# Tuning a minibinder against a DUF4326 domain-containing protein

The surface that this binder covered on its target, a DUF4326 domain-containing protein from Alphaproteobacteria, combined aromatic rings with positive charge. A tryptophan and a tyrosine lay among arginines and lysines, and loops supplied much of the patch.

Target sequence: MIAAPRRPEVLNARVVGKSRPGAVYIGRPGPWGNPFSIGKHGSRDEVIAAYIGWLHDNPDVVARARRDLRGLDLICWCAPASCHGHILRDLALGNPLPPREAPRQPRLL

Starting design, a helical minibinder of 70 residues: SARHIVLIAAALLMNGKYDRAERFLKRQMKLNPGISAKELMNEMMEVIPEDGGDILNDADEILSQIEKEQ

Computed backbone of the complex, before any changes:
């Protein structure tokens, strides 16, 4: 009997550190970092939406994520709160990239 | 001390003053060569709130870049 593949986890560097067998660090400044940060570019939800839009504009990153992150746990700084790592995990599992969300009006003041 | 440096840098980062935090940390590490990026990051994890993961990523990115340049 073949056991089901283990589902990769999104881990927090505060707890597990940035380096661990079977895991990859996905924070900045690495190639998997979210270029948008909370506070600087918006709320958590806005930053995640911006990351999804950025991935749609950068299909080479999507292709690399599907190929290179397969089977690896992902280490960020925000888990278990939602973050870009959950999107990367879904890509590595073979799931479609989520659609772009309707853009929110940026704060101009 | 490492704690005093971190208290100032964390306050700057939590108030969105990222460029000032970077310049401050770079200057402090030059002035205090016995204080490592690892020591400063450990202190950051002590003072940044549990929900401050993005602040910690900013701090880690800054300190890692400074360490590479030295």
């Amino acid at each position: 009997m073949i056991a089901a593949p283990r589902r990769p986890e999104v881990l927090n560097a505060r707890v597990v550190g940035k380096s661990r067998p079977g895991a990859v660090y996905i924070g900045r400044p690495g190639p998997w970092g979210n270029p948008f940060s909370i506070g600087k570019h918006g709320s958590r939800d806005e930053v995640i939406a911006a990351y999804i839009g950025w991935l749609h504009d950068n299909p080479d990153v999507v292709a690399r994520a599907r190929r290179d992150l397969r089977g690896l746990d992902l280490i960020c700084w925000c888990a278990p709160a939602s973050c870009h790592g959950h999107i990367l995990r879904d890509l590595a599992l073979g799931n479609p990239l989520p659609p772009r969300e309707a853009p929110r009006q940026p704060r101009l003041l | 001390s490492a704690r005093h440096i971190v208290l100032i840098a964390a306050a700057l980062l939590m108030n969105g003053k990222y460029d000032r935090a970077e310049r401050f940390l770079k200057r402090q590490m030059k002035l205090n060569p016995g204080i490592s990026a690892k020591e400063l990051m450990n202190e950051m994890m002590e003072v940044i709130p549990e929900d401050g993961g993005d602040i910690l990523n900013d701090a880690d990115e800054i300190l890692s870049q400074i360490e590479k340049e030295q």

Nothing here rests on measured binding; every structure and every outcome was computed.

In the starting model, the binder's helix 3 and the loop after it met target Arg14 and Trp77. Helix 4 also lay against these residues and reached target Lys18, Tyr25, Arg28, Pro29 and Ile38, while helix 2 touched target Lys40. Each trial changed the binder and was compared with the current lead, meaning the best design up to that point, initially the starting design.

## The surface around target Trp77 and Arg14

Trial 1, p.Met41Ala, was computed to be unfavorable. From helix 3, binder Met41 had rested against target Trp77, whereas alanine made no lasting contact. Binder Met45 picked up packing on that ring but lost the hydrogen bond from its backbone to target Arg14. A methyl group was probably too short to replace methionine's flexible, nonpolar reach, and Met41 stayed.

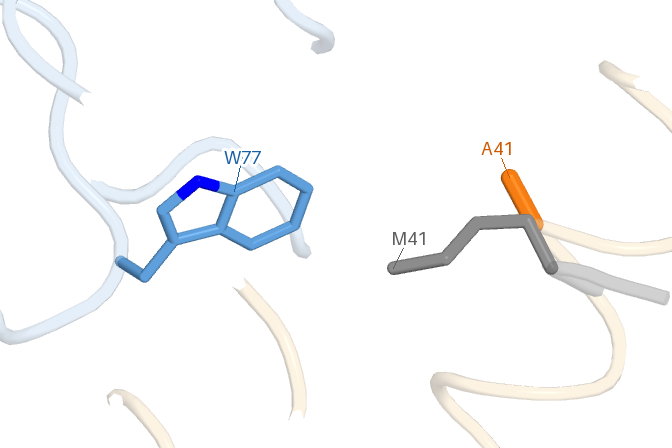
The p.Met41Ala change beside target Trp77, with the old side chain in gray, the new one in orange and the target residue in blue. In every panel, a dashed line is a polar contact in that particular model; the description keeps to bonds found in a majority of the models.

In trial 2, p.Leu56Glu was computed to be about neutral. Binder Leu56, in helix 4, had packed against target Arg14 and Trp77. Glutamate kept the tryptophan contact and formed a salt bridge with the arginine. Elsewhere, binder Asp54 gained contact with target Ser37, but binder Tyr18 left target Lys40 and the backbone of binder Pro49 lost its bond to target Arg14. Gains and losses may have cancelled, and leucine was retained.

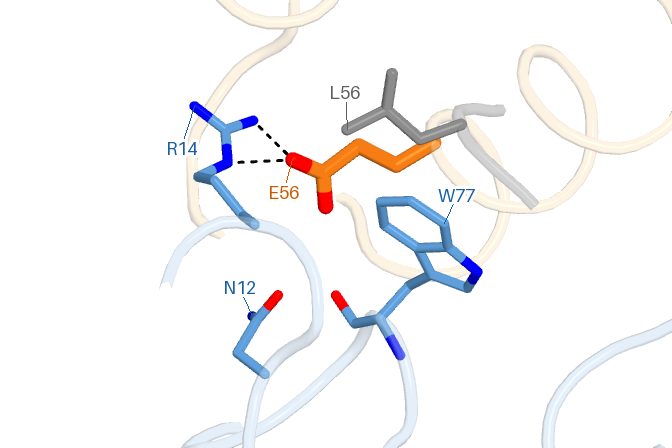
The p.Leu56Glu change with target Asn12, Arg14 and Trp77.

Trial 3 combined p.Asn57Ser/p.Asp60Phe and was predicted to bind far worse. In helix 4, binder Asn57 had hydrogen-bonded to target Tyr25 and the backbone of target Arg28, while binder Asp60 had formed a salt bridge with target Lys18. Both had touched target Trp77. The variant could not be placed reliably on the target. Serine's shorter reach or the replacement of a charged group with a purely nonpolar ring could have been responsible.

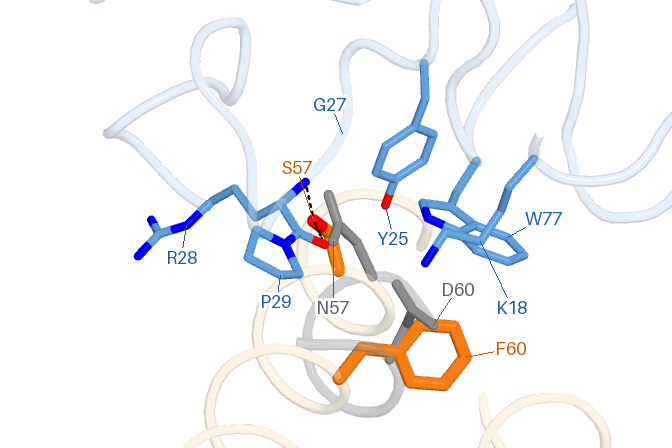
The p.Asn57Ser/p.Asp60Phe changes among target Lys18, Tyr25, Arg28 and Trp77.

With p.Met41Ile, trial 4 performed about as well as the current lead in silico. Isoleucine only grazed target Trp77, where methionine had packed against it. Taken with the alanine result, this suggested that a sizeable nonpolar side chain mattered more than close contact with the ring. The change was not adopted.

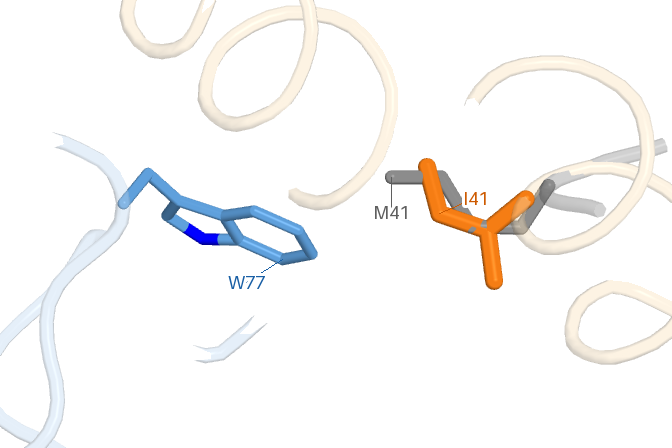
The p.Met41Ile change next to target Trp77.

The pair in trial 5, p.Leu56Tyr/p.Asp60Gly, underperformed severely in silico. No trustworthy pose emerged to show what replaced binder Leu56's packing on target Arg14 and Trp77, or binder Asp60's salt bridge to target Lys18. Tyrosine may have crowded the leucine site, while glycine removes a side chain and tends to loosen a helix. The trial could not separate these possibilities.

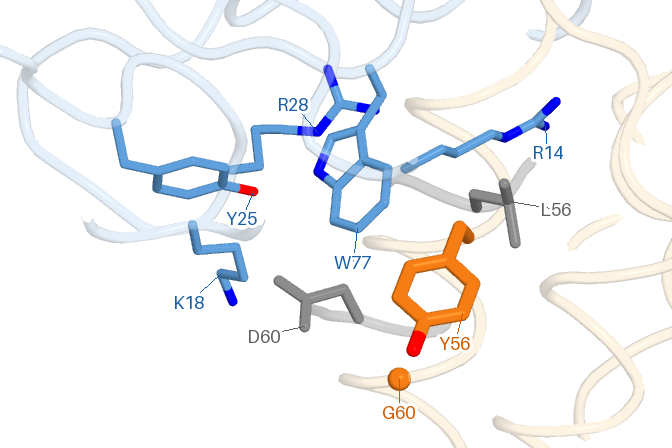
The p.Leu56Tyr/p.Asp60Gly changes with target Arg14, Lys18 and Trp77.

## The binder's loops and the acidic side of helix 4

Trial 6, p.Ile48Thr/p.Asp58Thr, was predicted to bind about as well as the current lead. Binder loop residue 48 still bonded to target Arg14 through its backbone, an interaction that need not depend on the side chain. At binder position 58, a hydrogen bond to target Arg28 replaced the salt bridge, suggesting that a neutral polar group could serve there. Neither change was kept.

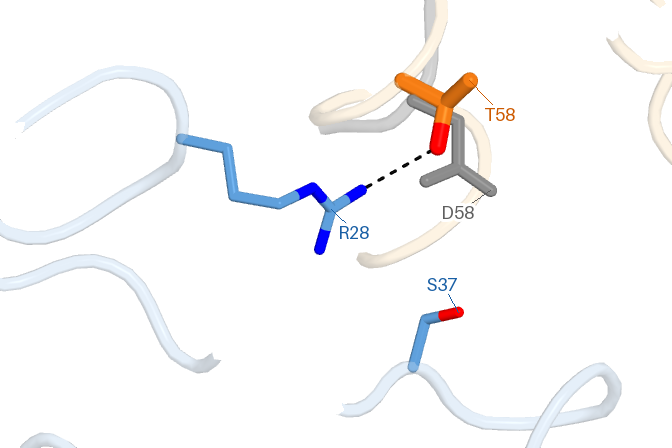
The p.Asp58Thr change near target Arg28 and Ser37.

For trial 7, p.Asp54His/p.Leu56Phe was computed to be unfavorable. Binder Asp54 had lain against target Ile38, and binder Leu56 against target Arg14 and Trp77, but the variant's placement was too uncertain to assign new contacts. As with tyrosine, a rigid ring at position 56 may have fitted poorly, although neither aromatic residue was tested alone.

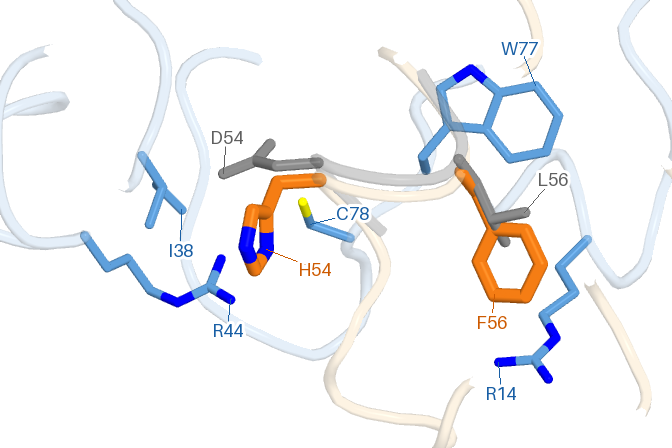
The p.Asp54His/p.Leu56Phe changes with target Arg14, Ile38, Arg44 and Trp77.

Trial 8 introduced p.Glu50Trp/p.Glu61Lys, which underperformed in silico. Binder Glu50, in a loop, had only brushed target Arg14. Binder Glu61, in helix 4, had packed against target Arg28 and Pro29 and formed a salt bridge with that arginine. No dependable pose was obtained. Repulsion between the new lysine and target Arg28 was a plausible cause, though the bulky tryptophan may have contributed.

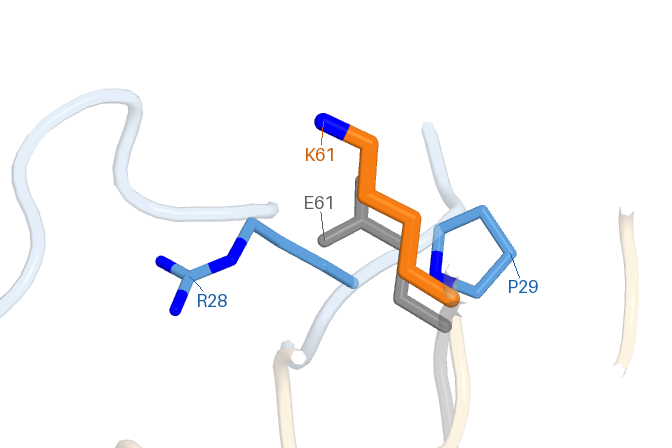
The p.Glu61Lys change beside target Arg28 and Pro29.

Trial 9 introduced p.Gly16Asn, which outperformed the current lead in silico. Glycine in this binder loop had made no persistent contact, and asparagine merely skimmed target Lys40, which binder Tyr18 no longer packed against. Meanwhile, binder Asp54 exchanged packing on target Ile38 for packing on target Ser37, and its backbone gained a hydrogen bond to target Arg28. Asparagine's own faint contact did not explain the gain, so the effect may have been indirect. This variant became the current lead.

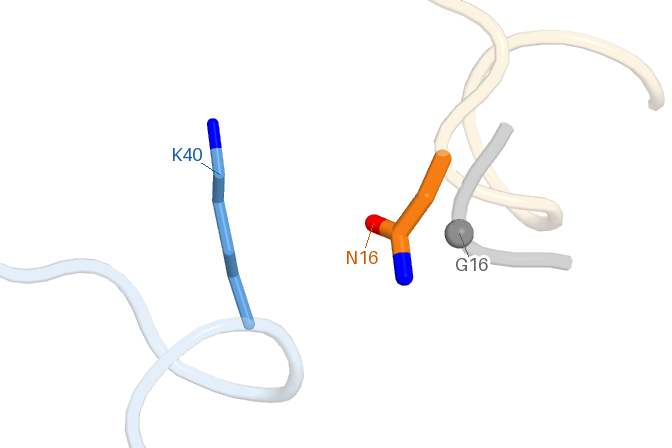
The p.Gly16Asn change near target Lys40.

## Helix 4 across target Tyr25, Arg28 and Pro29

In trial 10, p.Asn57Trp/p.Asp60Trp was computed to be strongly unfavorable. It removed the binder amide that bonded to target Tyr25 and the backbone of target Arg28, along with the carboxylate paired with target Lys18. The model gave no reliable arrangement for the new rings. Tryptophans a helical turn apart may have been too bulky together, or just one may have been a poor fit.

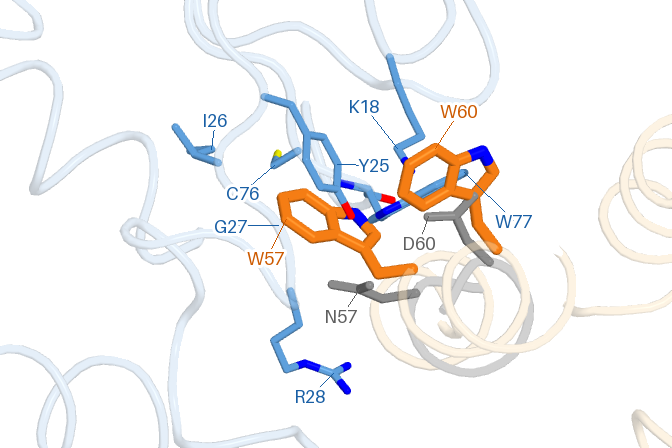
The p.Asn57Trp/p.Asp60Trp variant laid onto the earlier design's pose, with target Lys18, Tyr25, Arg28 and Trp77.

The variant in trial 11, p.Ile48Phe/p.Asp54Gly/p.Asp60Asn, was predicted to bind worse. Binder Phe48 lost the backbone bond to target Arg14. Binder Gly54 gave up aspartate's interactions with target Arg28, Ser37 and Ile38, only grazing target Ile38 and Arg44. Binder Asn60 stayed against target Trp77 and traded its salt bridge for hydrogen bonds to target Lys18, Tyr25 and the Arg28 backbone, while binder Asn57 lost its own bond to that tyrosine. The losses apparently outweighed the new bonds.

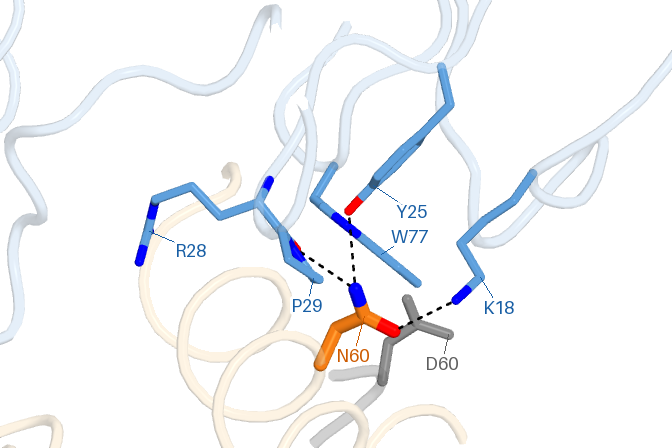
The p.Asp60Asn change among target Lys18, Tyr25, Arg28 and Trp77.

Trial 12, p.Ile48Thr/p.Pro49Thr/p.Asn57Tyr, underperformed by a wide margin in silico, and its position on the target was unresolved. Threonine at binder position 48 had been tolerated earlier, which cast more suspicion on the other changes. Removing proline may have relaxed the loop beside target Arg14, and tyrosine may have been too long for asparagine's place among target Tyr25, Arg28 and Trp77.

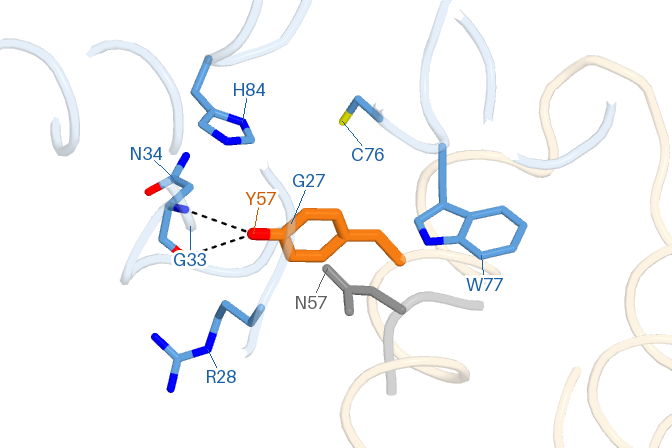
The p.Asn57Tyr change with target Gly27, Arg28, Cys76 and Trp77.

The single change of trial 13, p.Glu61Asp, was computed to be strongly unfavorable. Aspartate kept the salt bridge and packing with target Arg28 but no longer reached target Pro29. Binder Asp54 also lost its hydrogen bonds with target Arg28 and Ile38, and its packing moved from target Ser37 to Ile38. The two acids differ by only a methylene group, so position 61 appeared to need reach, for which charge alone was no substitute.

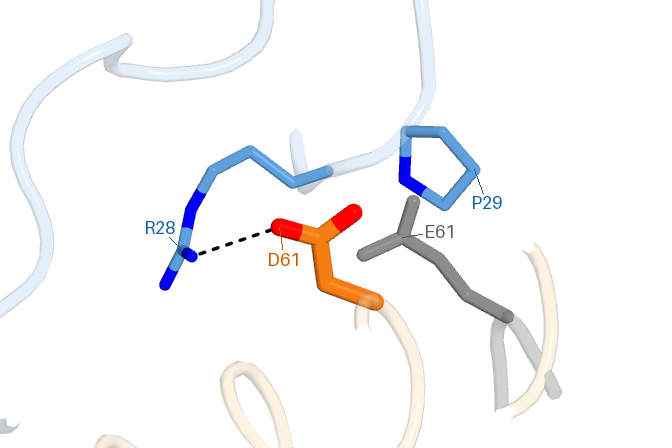
The p.Glu61Asp change beside target Arg28 and Pro29.

Carrying p.Ile48Tyr/p.Asp58Glu/p.Glu61Ser, the design in trial 14 was predicted to bind far worse. Binder Tyr48 preserved the backbone bond to target Arg14. Binder Glu58 kept the salt bridge to target Arg28 and took over contacts with target Ser37 and Ile38 from binder Asp54, which now paired with target Arg44. Binder Ser61 hydrogen-bonded to target Arg28 but lacked both the salt bridge and the packing on target Pro29. Shortening residue 61 was again a plausible cause, though not isolated here.

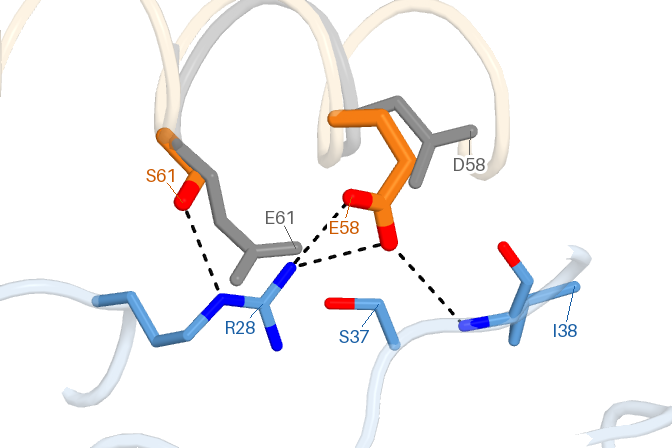
The p.Asp58Glu/p.Glu61Ser changes with target Arg28, Ser37 and Ile38, the old binder laid onto the new pose.

Carrying p.Asn57His/p.Asp58Asn, the design in trial 15 was predicted to bind better. Binder His57 gave up the bond to target Tyr25 but kept the one to the target Arg28 backbone, and its packing extended from target Arg28 and Trp77 to Gly27. Binder Asn58 replaced a salt bridge with hydrogen bonds to target Arg28 and the backbone of target Ile38. Binder Asp54 lost its hydrogen bonds there and returned to packing on target Ile38, while binder Ser64 met target Pro29. Histidine's compact ring may have added packing while still satisfying the target backbone, but neither change could be credited alone. Both joined Asn16 in the current lead.

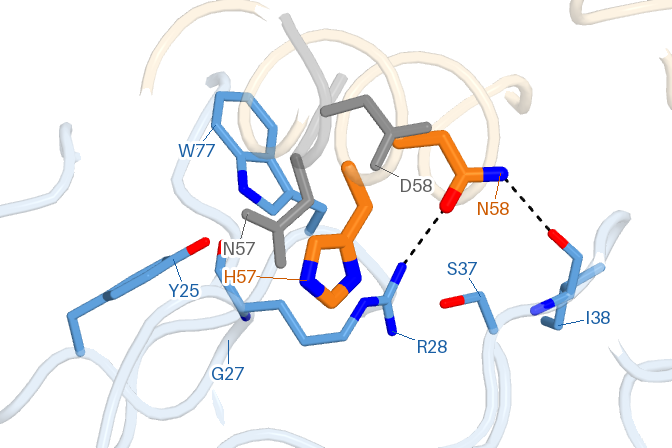
The p.Asn57His/p.Asp58Asn changes among target Tyr25, Gly27, Arg28, Ile38 and Trp77.

## The aromatic patch and its flanking loops

Trial 16 paired p.Asn16Ala/p.Asp60Phe and greatly underperformed in silico. In the current lead, binder Asn16 had rested on target Gly39, and binder Asp60 on target Lys18 and Trp77. The variant yielded no credible pose. Phenylalanine offered no polar group in place of the salt bridge to that lysine, and alanine removed a previously favorable asparagine, so either could have hurt.

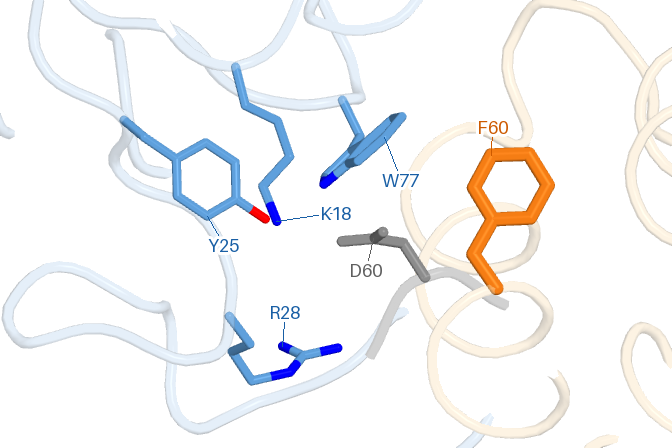
The p.Asp60Phe change with target Lys18, Tyr25, Arg28 and Trp77.

In trial 17, p.Ala37Ser/p.His57Glu left predicted binding essentially unchanged. Binder residue 37, in helix 3, had no stable target contact in either form. Binder Glu57 kept the bond to the target Arg28 backbone and the packing on target Arg28 and Trp77. It lost target Gly27 but gained a salt bridge with the arginine, perhaps an even exchange. The current lead kept Ala37 and His57.

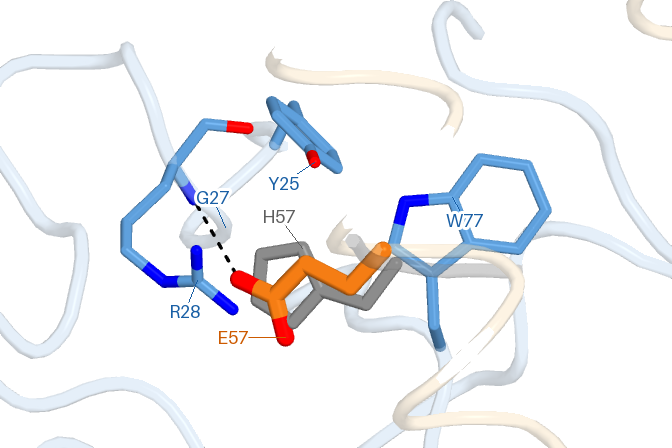
The p.His57Glu change beside target Tyr25, Gly27, Arg28 and Trp77.

Trial 18, p.Met45Leu/p.Asp60Trp/p.Gln65Glu, was computed to be favorable. Binder Trp60 lost the salt bridge to target Lys18 but packed against target Lys18, Tyr25 and Trp77 and hydrogen-bonded to the tyrosine. Binder Leu45 kept only the backbone bond to target Arg14, and binder Glu65, like glutamine, scarcely met target Pro29. Binder Asp54 gained a salt bridge with target Arg44, and binder His57 another hydrogen bond to target Arg28.

Tryptophan offers a broad ring and a hydrogen-bond donor that phenylalanine lacks, which may have suited this patch. Its contribution was not isolated, but the result suggested that trial 10 had suffered from binder Trp57 or from the pairing of large rings. All three changes entered the current lead.

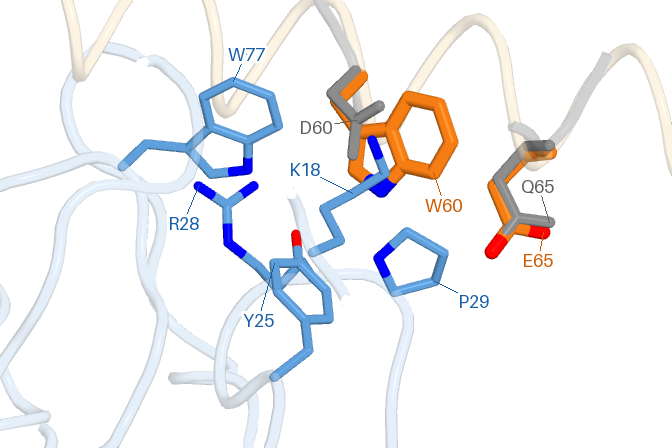
The p.Asp60Trp/p.Gln65Glu changes with target Lys18, Tyr25, Pro29 and Trp77.

Trial 19, p.Glu50Ser/p.Asp54Leu/p.His57Trp, was computed to be strongly unfavorable, with no well-defined pose. Binder Glu50 had made only glancing contact with target Arg14, but leucine could not reproduce binder Asp54's salt bridge to target Arg44. Tryptophan may also have overfilled histidine's place by target Gly27, Arg28 and Trp77, consistent with the other large rings tried there. These changes were discarded.

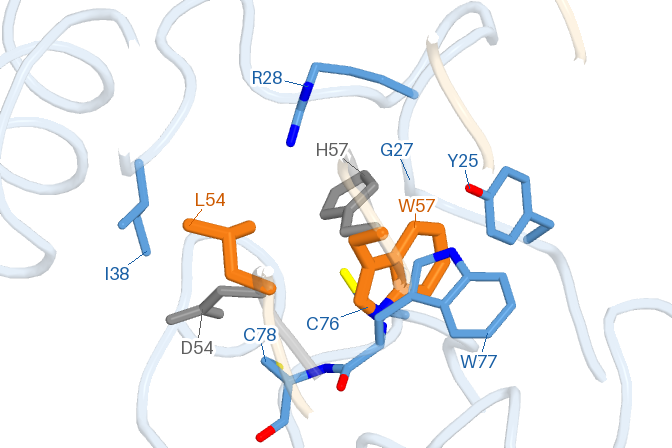
The p.Asp54Leu/p.His57Trp changes, with the variant laid onto the earlier design's pose, near target Gly27, Arg28, Ile38 and Trp77.

## The whole interface

The best design overall came from trial 18 and carried p.Gly16Asn/p.Met45Leu/p.Asn57His/p.Asp58Asn/p.Asp60Trp/p.Gln65Glu. It was predicted to bind far better than the starting design, and its interface was modelled with confidence.

Final sequence: SARHIVLIAAALLMNNKYDRAERFLKRQMKLNPGISAKELMNEMLEVIPEDGGDILHNAWEILSEIEKEQ

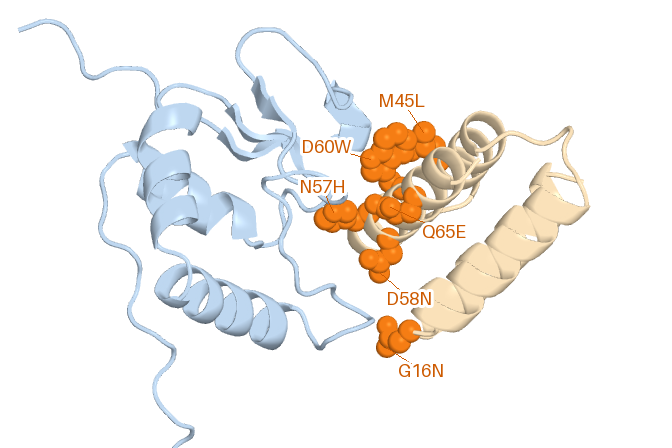
The whole final complex, with the target in pale blue, the binder in pale orange and side chains that differ from the start as orange spheres.

The predictions favored an interface carried by helix 4, especially binder positions 57, 60 and 61. Position 57 suited a medium-sized polar residue able to bond to the target Arg28 backbone, with histidine and glutamate faring similarly. Position 60 did best as tryptophan against target Lys18, Tyr25 and Trp77, in the company of other changes. Position 61 called for glutamate, long enough to touch target Pro29 while pairing with target Arg28.

Around that core, the favored binder had aspartate at 54 near target Ile38 and Arg44, leucine or glutamate at 56, and a hydrogen-bonding residue at 58 that did not need a charge. It also had asparagine at 16, a sizeable nonpolar residue at 41, and backbone groups at 45, 48 and 49 available to target Arg14.

The clearest things to avoid, from single changes, were alanine at binder position 41 and aspartate at 61. Combined changes also argued, less directly, against serine or lysine at 61, serine, tyrosine or tryptophan at 57, aromatic rings at 56, phenylalanine or glycine at 60, and giving up the aspartate at 54.